Student: What chemical problem does this site on XisI, a protein from an unclassified Limnothrix, pose for a nanobody?

Tutor: It mixes nonpolar side chains with arginines and acidic residues, spread over helices, strands and loops. A binder has to cover the greasy parts without burying charges that have no partner. All the structures and binding outcomes here are computed, with no measurements behind them.

Student: Here are the sequences, numbered sequentially along each chain rather than by an antibody scheme.

Target: MAGDVNFRQAIQTVFQRYVGLARTDRGVELIAVCDGETGNYLLMNVGWSGRDRIHSVVVHLRAIGEQIRVEWNGTDTLIDDLIELGLREEDFVPASARSPLSAIAG

Starting nanobody: QVKLEESGGGLVQAGGSLRLSCAASGSTRSIFSYGWFRQAPGKEREFVADIANYDFPTYYADSVKGRFTIYRDNYKNTVYLQMNSLKPEDTAVYYCNAIWSIDAENYWGQGTQVTVSS

Predicted complex (target, then binder):
């Protein structure tokens, strides 16, 4: 089962789930940017909270060969949710470590 | 299975402060967001505040913005609602809510009473 899982499809499913769950009543959108050509998958906050500009990456995954490099994971749930859809823990590799922005591990 | 238990309610004078706690147990790693809702007698349950597991701004109902602050303590699996500058209109039963990331299932606590006297 895990060897047959389409990484793009699983990532898109989880991203669309999160987009559907995110609150949108404050002028901030959660958007999914899924680019199968380059293998880049981003989940971003875009908008305004009051007078504050909100423009930030929540998730950035890169599909490289048979693995997914976790460039950024601003969630507690992403990796577990992808595994629920058939990915394996060994499908994920960390980005190069950087202090101190590497607090969240996927 | 997520279980939520609220505490910290009580009677307070107008202008006072209270901190509500919501302790989560069970399968808490799959919780997408926590929220606080409240229900006054004869009224529908209304949204108060929400905090997701993202690097998002927190969200507040207009009626409480600037007075209430929601925050998490990940080590204790506990969500708090700091309520300052309380008004009699804030009198309600306050409910903790959690939304599960996999199937959007909602979990609710039993509620804790907040009463603000003039």
């Amino acid at each position: 089962m895990a060897g047959d899982v389409n990484f793009r499809q699983a990532i898109q499913t989880v991203f669309q789930r999160y987009v559907g769950l995110a609150r949108t009543d404050r002028g901030v959108e959660l958007i999914a940017v899924c680019d199968g050509e380059t293998g880049n998958y981003l989940l971003m906050n875009v908008g305004w909270s009051g007078r504050d500009r909100i423009h930030s990456v929540v998730v950035h995954l890169r599909a490289i060969g048979e693995q997914i490099r976790v460039e950024w994971n601003g969630t507690d749930t992403l990796i577990d949710d992808l595994i629920e859809l058939g990915l394996r823990e060994e499908d994920f590799v960390p980005a190069s470590a950087r202090s101190p922005l590497s607090a969240i591990a996927g | 299975q997520v279980k939520l238990e609220e505490s910290g309610g009580g009677l307070v004078q107008a202008g006072g402060s209270l901190r509500l706690s919501c302790a989560a147990s069970g399968s808490t790693r799959s919780i997408f967001s926590y929220g606080w809702f409240r229900q006054a007698p004869g009224k529908e349950r209304e949204f108060v505040a929400d905090i997701a597991n993202y690097d998002f701004p927190t969200y507040y109902a207009d009626s409480v913005k600037g007075r209430f602050t929601i925050y998490r303590d990940n080590y204790k699996n506990t969500v708090y609602l700091q309520m300052n500058s309380l008004k009699p209109e804030d009198t309600a039963v306050y409910y903790c809510n959690a939304i599960w990331s996999i199937d959007a299932e909602n979990y609710w606590g039993q509620g804790t009473q907040v009463t603000v006297s003039s």

How do they fit together?

Tutor: In CDR1, the binder's Phe32 lies against target Tyr18, Leu21 and Ala22, while its Arg29 pairs with target Asp80. CDR2 reaches the target's strands and loops, CDR3 meets its helices, and framework Arg72 forms a salt bridge with target Asp76.

Student: Should I prioritize N53S, in CDR2, when choosing which binders to make?

Tutor: Yes, predicted binding rises. The binder's Asn53 rests against target Asp76. Serine keeps that contact and adds a hydrogen bond between the two backbones, perhaps because a smaller side chain lets the loops approach more closely. This becomes the best design so far.

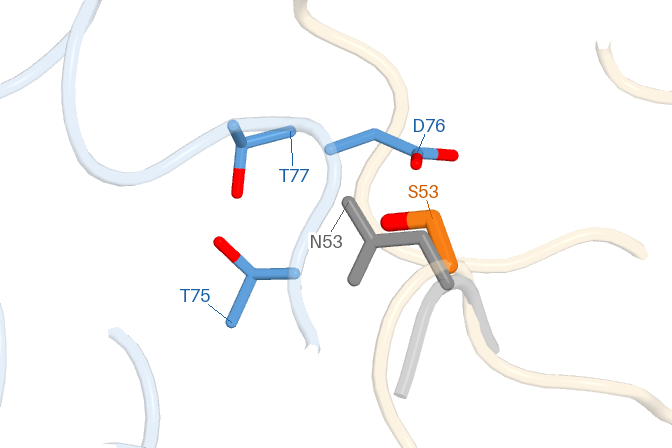
N53S beside target Thr75, Asp76 and Thr77, with the old side chain gray, the new one orange and target residues blue. Only one of the repeated predictions is pictured each time, with dashes for its possible hydrogen bonds; a bond that most other predictions lack is treated as absent in the text.

Student: Assume F32I is introduced in CDR1. Is binding predicted to drop?

Tutor: Yes, sharply. The binder's Phe32 covers target Tyr18 and Leu21, whereas the isoleucine candidate has no reliable placement on the target. Isoleucine is also hydrophobic, so I suspect the ring's reach and flat shape matter. Phe32 stays.

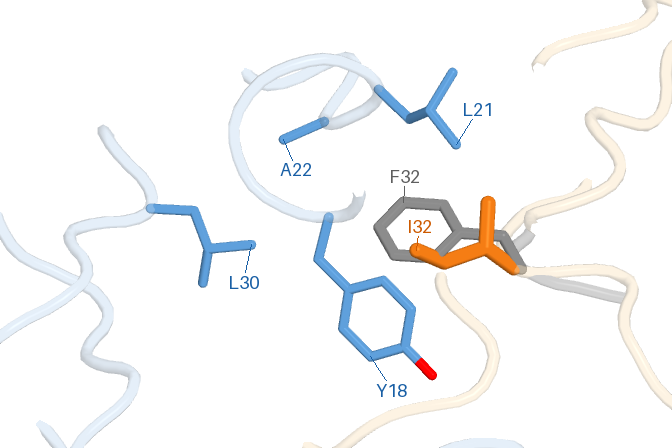
F32I with target Tyr18, Leu21, Ala22 and Leu30.

Student: Could F56M, in CDR2, weaken the interaction?

Tutor: Unlikely; it is predicted to strengthen it. The binder's Phe56 touches target Arg26, Val28 and Asn45, and methionine keeps only Val28. Binder Pro57 gains contact with target Ser49, while binder Phe47 leaves target Arg23 and binder Asp55 loses a hydrogen bond to target Trp72. A flexible chain may let the loop settle more comfortably than a rigid ring does. The best design so far now carries N53S+F56M.

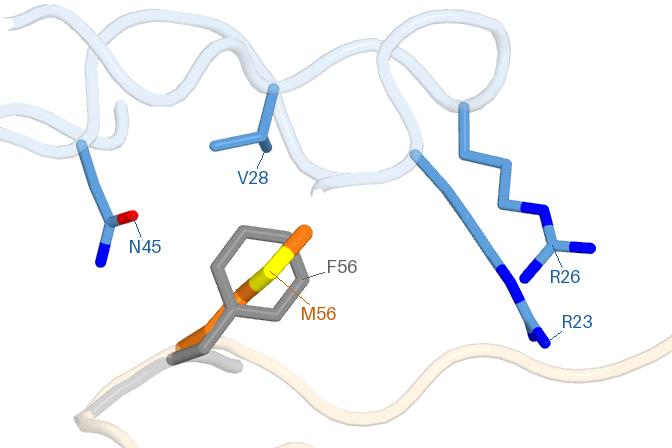
F56M with target Arg23, Arg26, Val28 and Asn45.

Student: Can Y54F, also in CDR2, be regarded as beneficial for engaging the target?

Tutor: No, it is predicted to be detrimental. Either ring nestles against target Leu30, Val58 and Thr75. Despite some new contacts nearby, binder Asp50 loses its salt bridge to target Arg26, binder Ser53 its backbone bond to Asp76, and binder Asp55 its contact with Gly74. The hydroxyl may help position the loop, so Tyr54 remains.

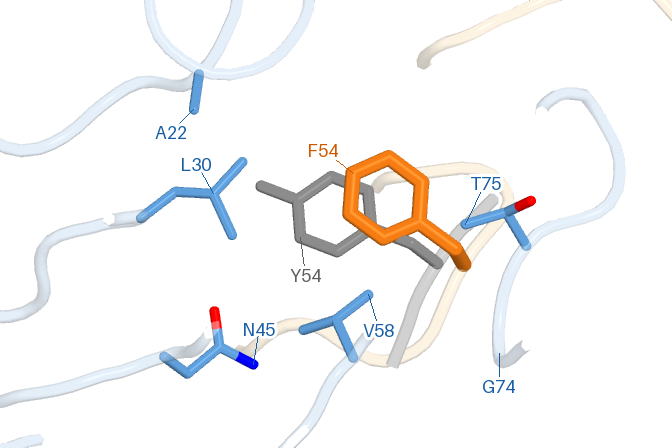
Y54F among target Ala22, Leu30, Asn45, Val58, Gly74 and Thr75.

Student: What is the binding consequence of Y54F+Y59L, both in CDR2?

Tutor: Decline, as predicted against the best design so far. Phe54 keeps the tyrosine's partners, while the binder's position 59 trades target Arg26 for Arg23. Contacts with target Gly74 and Ser49 also go. Since Y54F is unfavorable alone, this pair can't tell us what the leucine costs. Neither is kept.

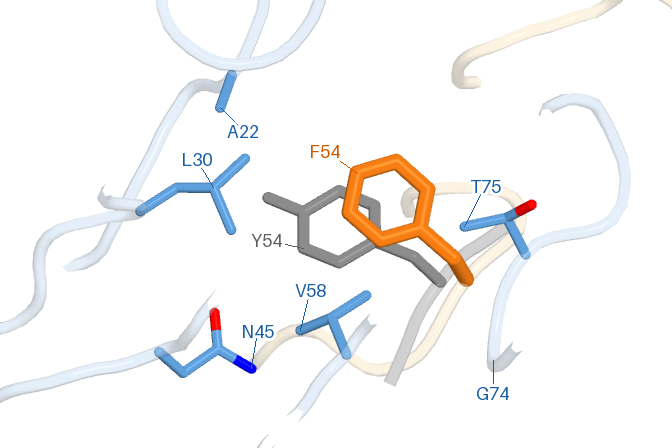
Y54F in the paired candidate, with target Leu30, Val58 and Thr75 among its neighbors.

Student: Would Y59G+S101Y, in CDR2 and CDR3, outcompete the best design so far?

Tutor: No, it is predicted to lose badly. Glycine hardly reaches target Arg26, which the binder's Tyr59 lies against. Tyr101 preserves serine's contact with target Thr77 and hydrogen bond to Asp81, and extends to Leu21. Other contacts form, but binder Ser53 comes away from target Asp76. Either the lost ring or the added bulk could be responsible, and both substitutions are dropped.

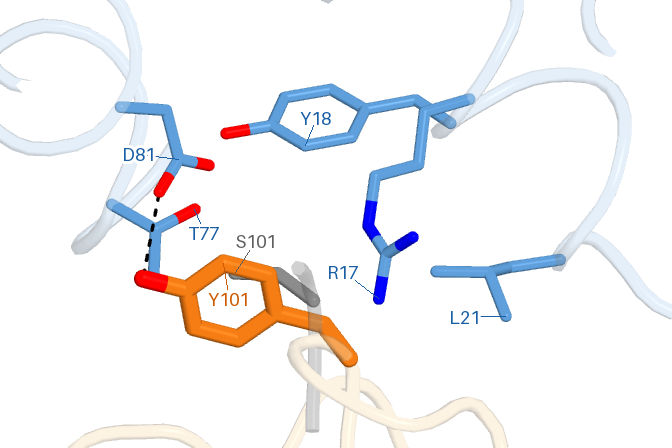
S101Y with target Arg17, Tyr18, Leu21, Thr77 and Asp81.

Student: Should I prioritize Y59L on its own?

Tutor: No, predicted binding falls. Leucine again meets target Arg23 instead of Arg26. Binder Asp50 loses its salt bridge to Arg26, and binder Pro57 leaves target Ser49. An aromatic face suits arginine's flat, charged end, so Tyr59 may hold Arg26 in place as neither leucine nor glycine can. The tyrosine stays.

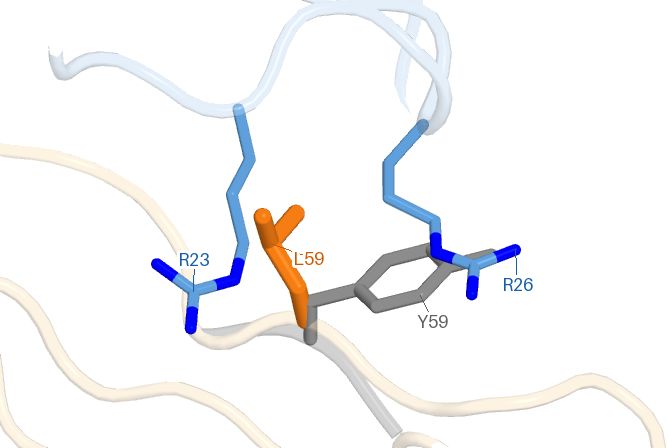
Y59L beside target Arg23 and Arg26.

Student: Suppose D50Q is introduced in CDR2. Is binding expected to drop?

Tutor: Yes, it is expected to drop. The binder's Asp50 forms salt bridges with target Arg23 and Arg26, while glutamine offers just a hydrogen bond to Arg26. The Pro57 contact with target Ser49 goes too. A neutral amide probably compensates these positive charges poorly, so Asp50 is retained.

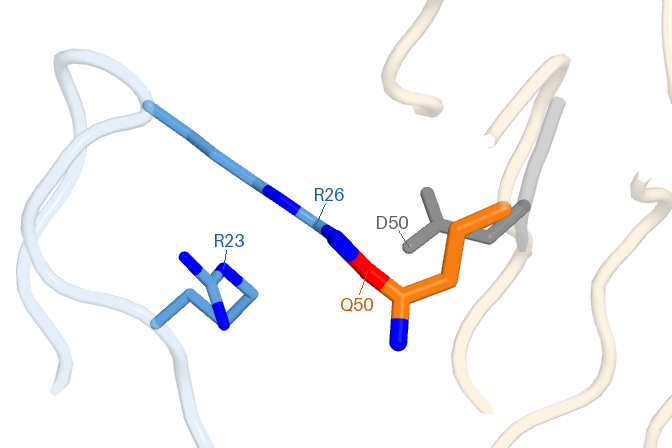
D50Q beside target Arg23 and Arg26.

Student: Could R29S+D50W, in CDR1 and CDR2, weaken the interaction?

Tutor: Yes, the prediction is much weaker, with no dependable bound arrangement. The pair removes the charges that link binder Arg29 to target Asp80 and binder Asp50 to target Arg23 and Arg26, and it adds a bulky ring. Any of that could matter, and I can't divide the blame. Neither substitution goes forward.

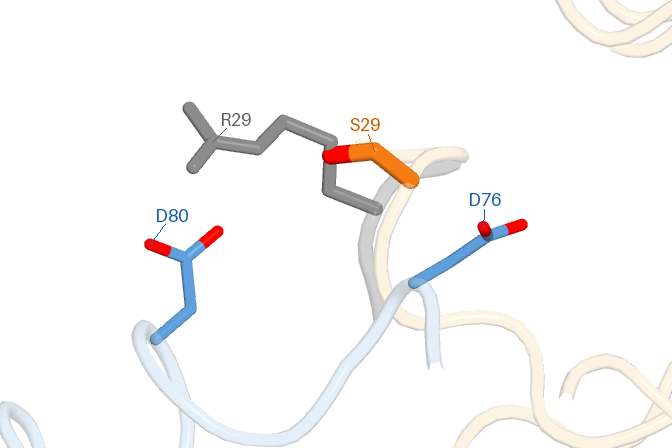
R29S laid onto the earlier design's pose, with target Asp76 and Asp80.

Student: Can I count I31L, in CDR1, as beneficial?

Tutor: No, it is modelled as detrimental. Both side chains only graze target Thr77. Binder Ser30, Ile99 and Ile102 gain contacts with target Asp81, Leu21 and Glu84 respectively, while binder Pro57 leaves Ser49 and binder Ser101 leaves Thr77. These mixed changes don't clearly explain the result. Ile31 stays.

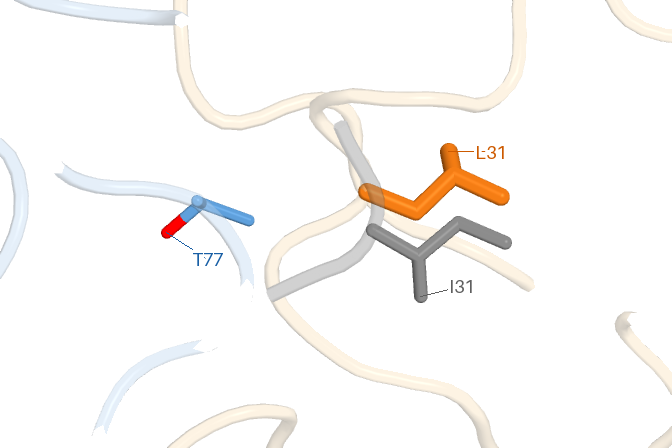
I31L near target Thr77.

Student: What verdict describes the binding consequence of S53H, in CDR2?

Tutor: Decline, and the predicted fall is large. Histidine keeps serine's contact and backbone bond with target Asp76, and even adds a hydrogen bond to it. However, binder Pro57 loses both target Ser49 and Ile54, though binder Phe47 regains Arg23. The larger ring may displace the rest of the loop. We keep serine.

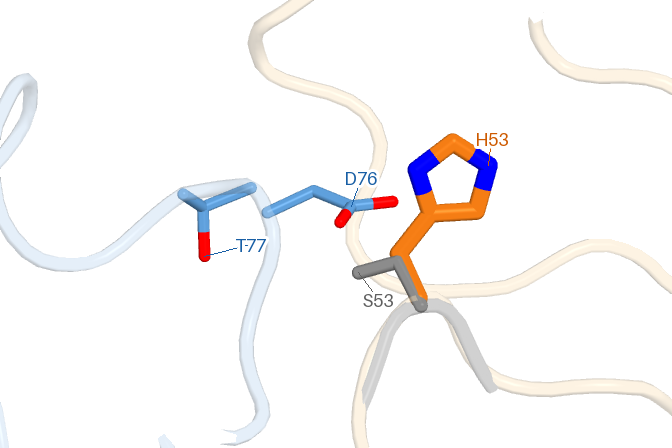
S53H beside target Asp76 and Thr77.

Student: Would F32V, in CDR1, outcompete the best design so far?

Tutor: No, it is expected to lose by a wide margin. The binder's Phe32 spans target Tyr18, Leu21 and Ala22, and with valine no convincing complex emerges. Like isoleucine, this branched side chain probably can't cover the same surface, so it is set aside.

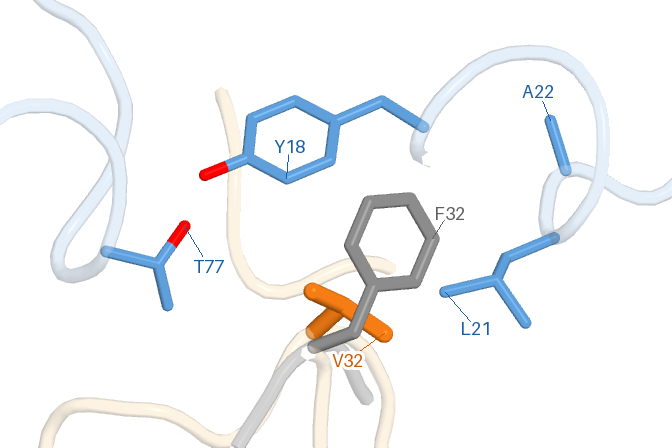
F32V with target Tyr18, Leu21, Ala22 and Thr77.

Student: Does D50F, in CDR2, deserve priority?

Tutor: No, computed binding falls. The ring still touches target Arg23, but the salt bridges to Arg23 and Arg26 vanish, as does binder Pro57's contact with target Ser49. Together with the glutamine and tryptophan candidates, this suggests that the position needs its negative charge. Asp50 remains.

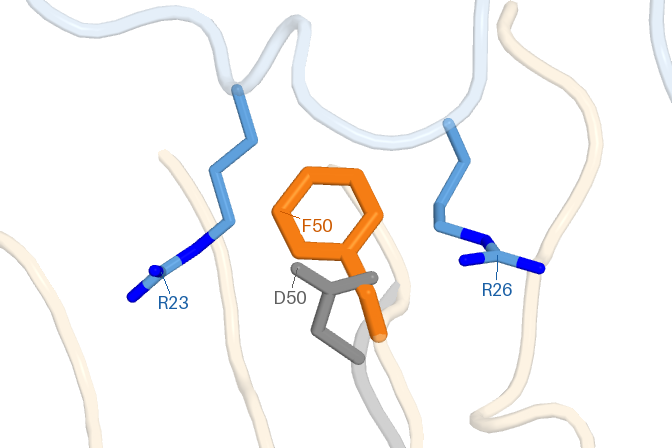
D50F beside target Arg23 and Arg26.

Student: Assume F32S is introduced. Is binding predicted to drop?

Tutor: Yes, steeply. The binder loses the ring that covers target Tyr18, Leu21 and Ala22, and its position on the target becomes uncertain. Small, polar serine is presumably a poor match for that largely nonpolar patch, and it isn't adopted.

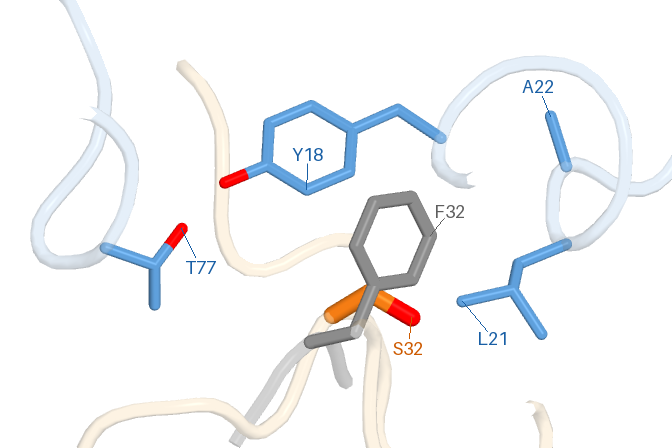
F32S with target Tyr18, Leu21, Ala22 and Thr77.

Student: Could F32A weaken the interaction?

Tutor: Yes, it is predicted to weaken it greatly, with no trustworthy docked structure. Alanine is nonpolar, but its methyl group is probably far too short to span target Tyr18, Leu21 and Ala22 as phenylalanine does. Phe32 is kept.

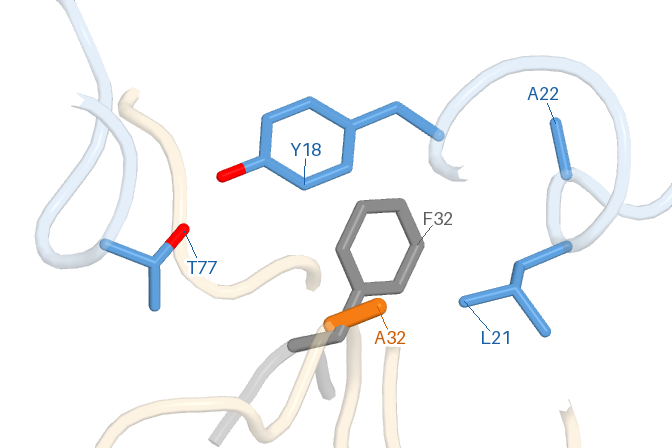
F32A with target Tyr18, Leu21, Ala22 and Thr77.

Student: Can S53T+I102R, in CDR2 and CDR3, be regarded as beneficial?

Tutor: Yes, the pair is predicted to be beneficial. Threonine preserves serine's contact and backbone bond with target Asp76. The binder's Ile102 has a backbone hydrogen bond to target Arg17; arginine gives that up, forming a salt bridge with target Asp81 and lying against Glu84. A positive charge plausibly suits this acidic helix, but neither substitution appears alone, so the credit belongs to the pair. Both are carried forward.

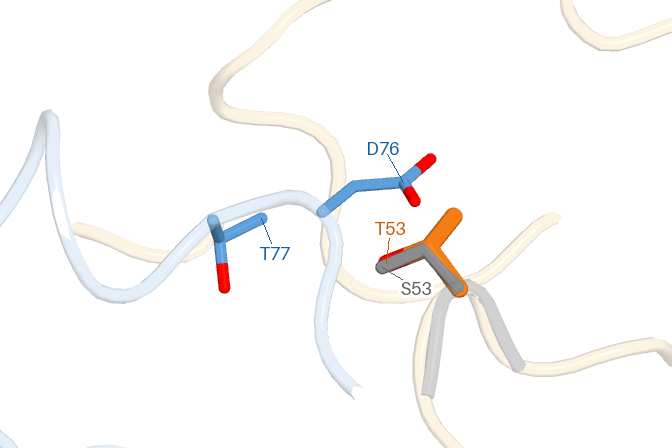
S53T beside target Asp76 and Thr77.

Student: Which design is best overall?

Tutor: That last candidate, which is N53T+F56M+I102R relative to the start. Its predicted binding is far better than the starting nanobody's, and its interface is modelled with confidence.

Final nanobody: QVKLEESGGGLVQAGGSLRLSCAASGSTRSIFSYGWFRQAPGKEREFVADIATYDMPTYYADSVKGRFTIYRDNYKNTVYLQMNSLKPEDTAVYYCNAIWSRDAENYWGQGTQVTVSS

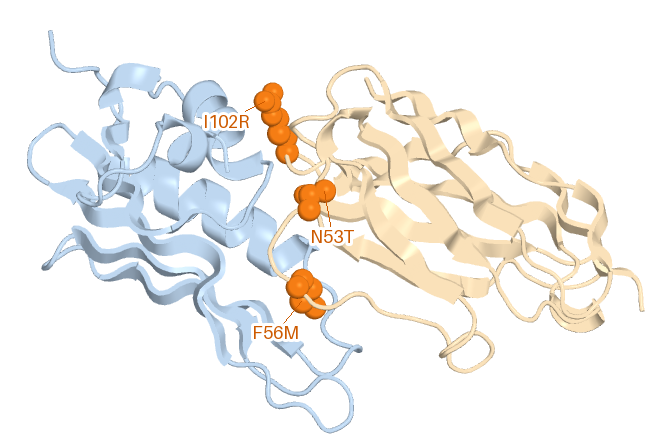
The whole final complex, with the target pale blue, the binder pale orange and the side chains that differ from the start as orange spheres.

Student: So what does this target want from a binder?

Tutor: The predictions favor aromatic rings at binder Phe32, over target Tyr18, Leu21 and Ala22; at Tyr54, hydroxyl included, against target Leu30, Val58 and Thr75; and at Tyr59, beside target Arg26. They favor a small hydroxyl-bearing residue at binder position 53, next to target Asp76, and flexible methionine at 56, against target Val28.

Around these sit complementary charges, with binder Asp50 facing target Arg26, and binder Arg29, Arg72 and Arg102 facing target Asp80, Asp76 and Asp81 respectively. The evidence is clearest for Asp50, since none of those arginines is varied alone.

The predictions argue against shrinking Phe32, neutralizing Asp50, putting a bulky histidine at 53, removing Tyr54's hydroxyl, or placing leucine at 31 or 59. They also warn against prizing an extra local contact when the rest of CDR2 loses its hold on the target.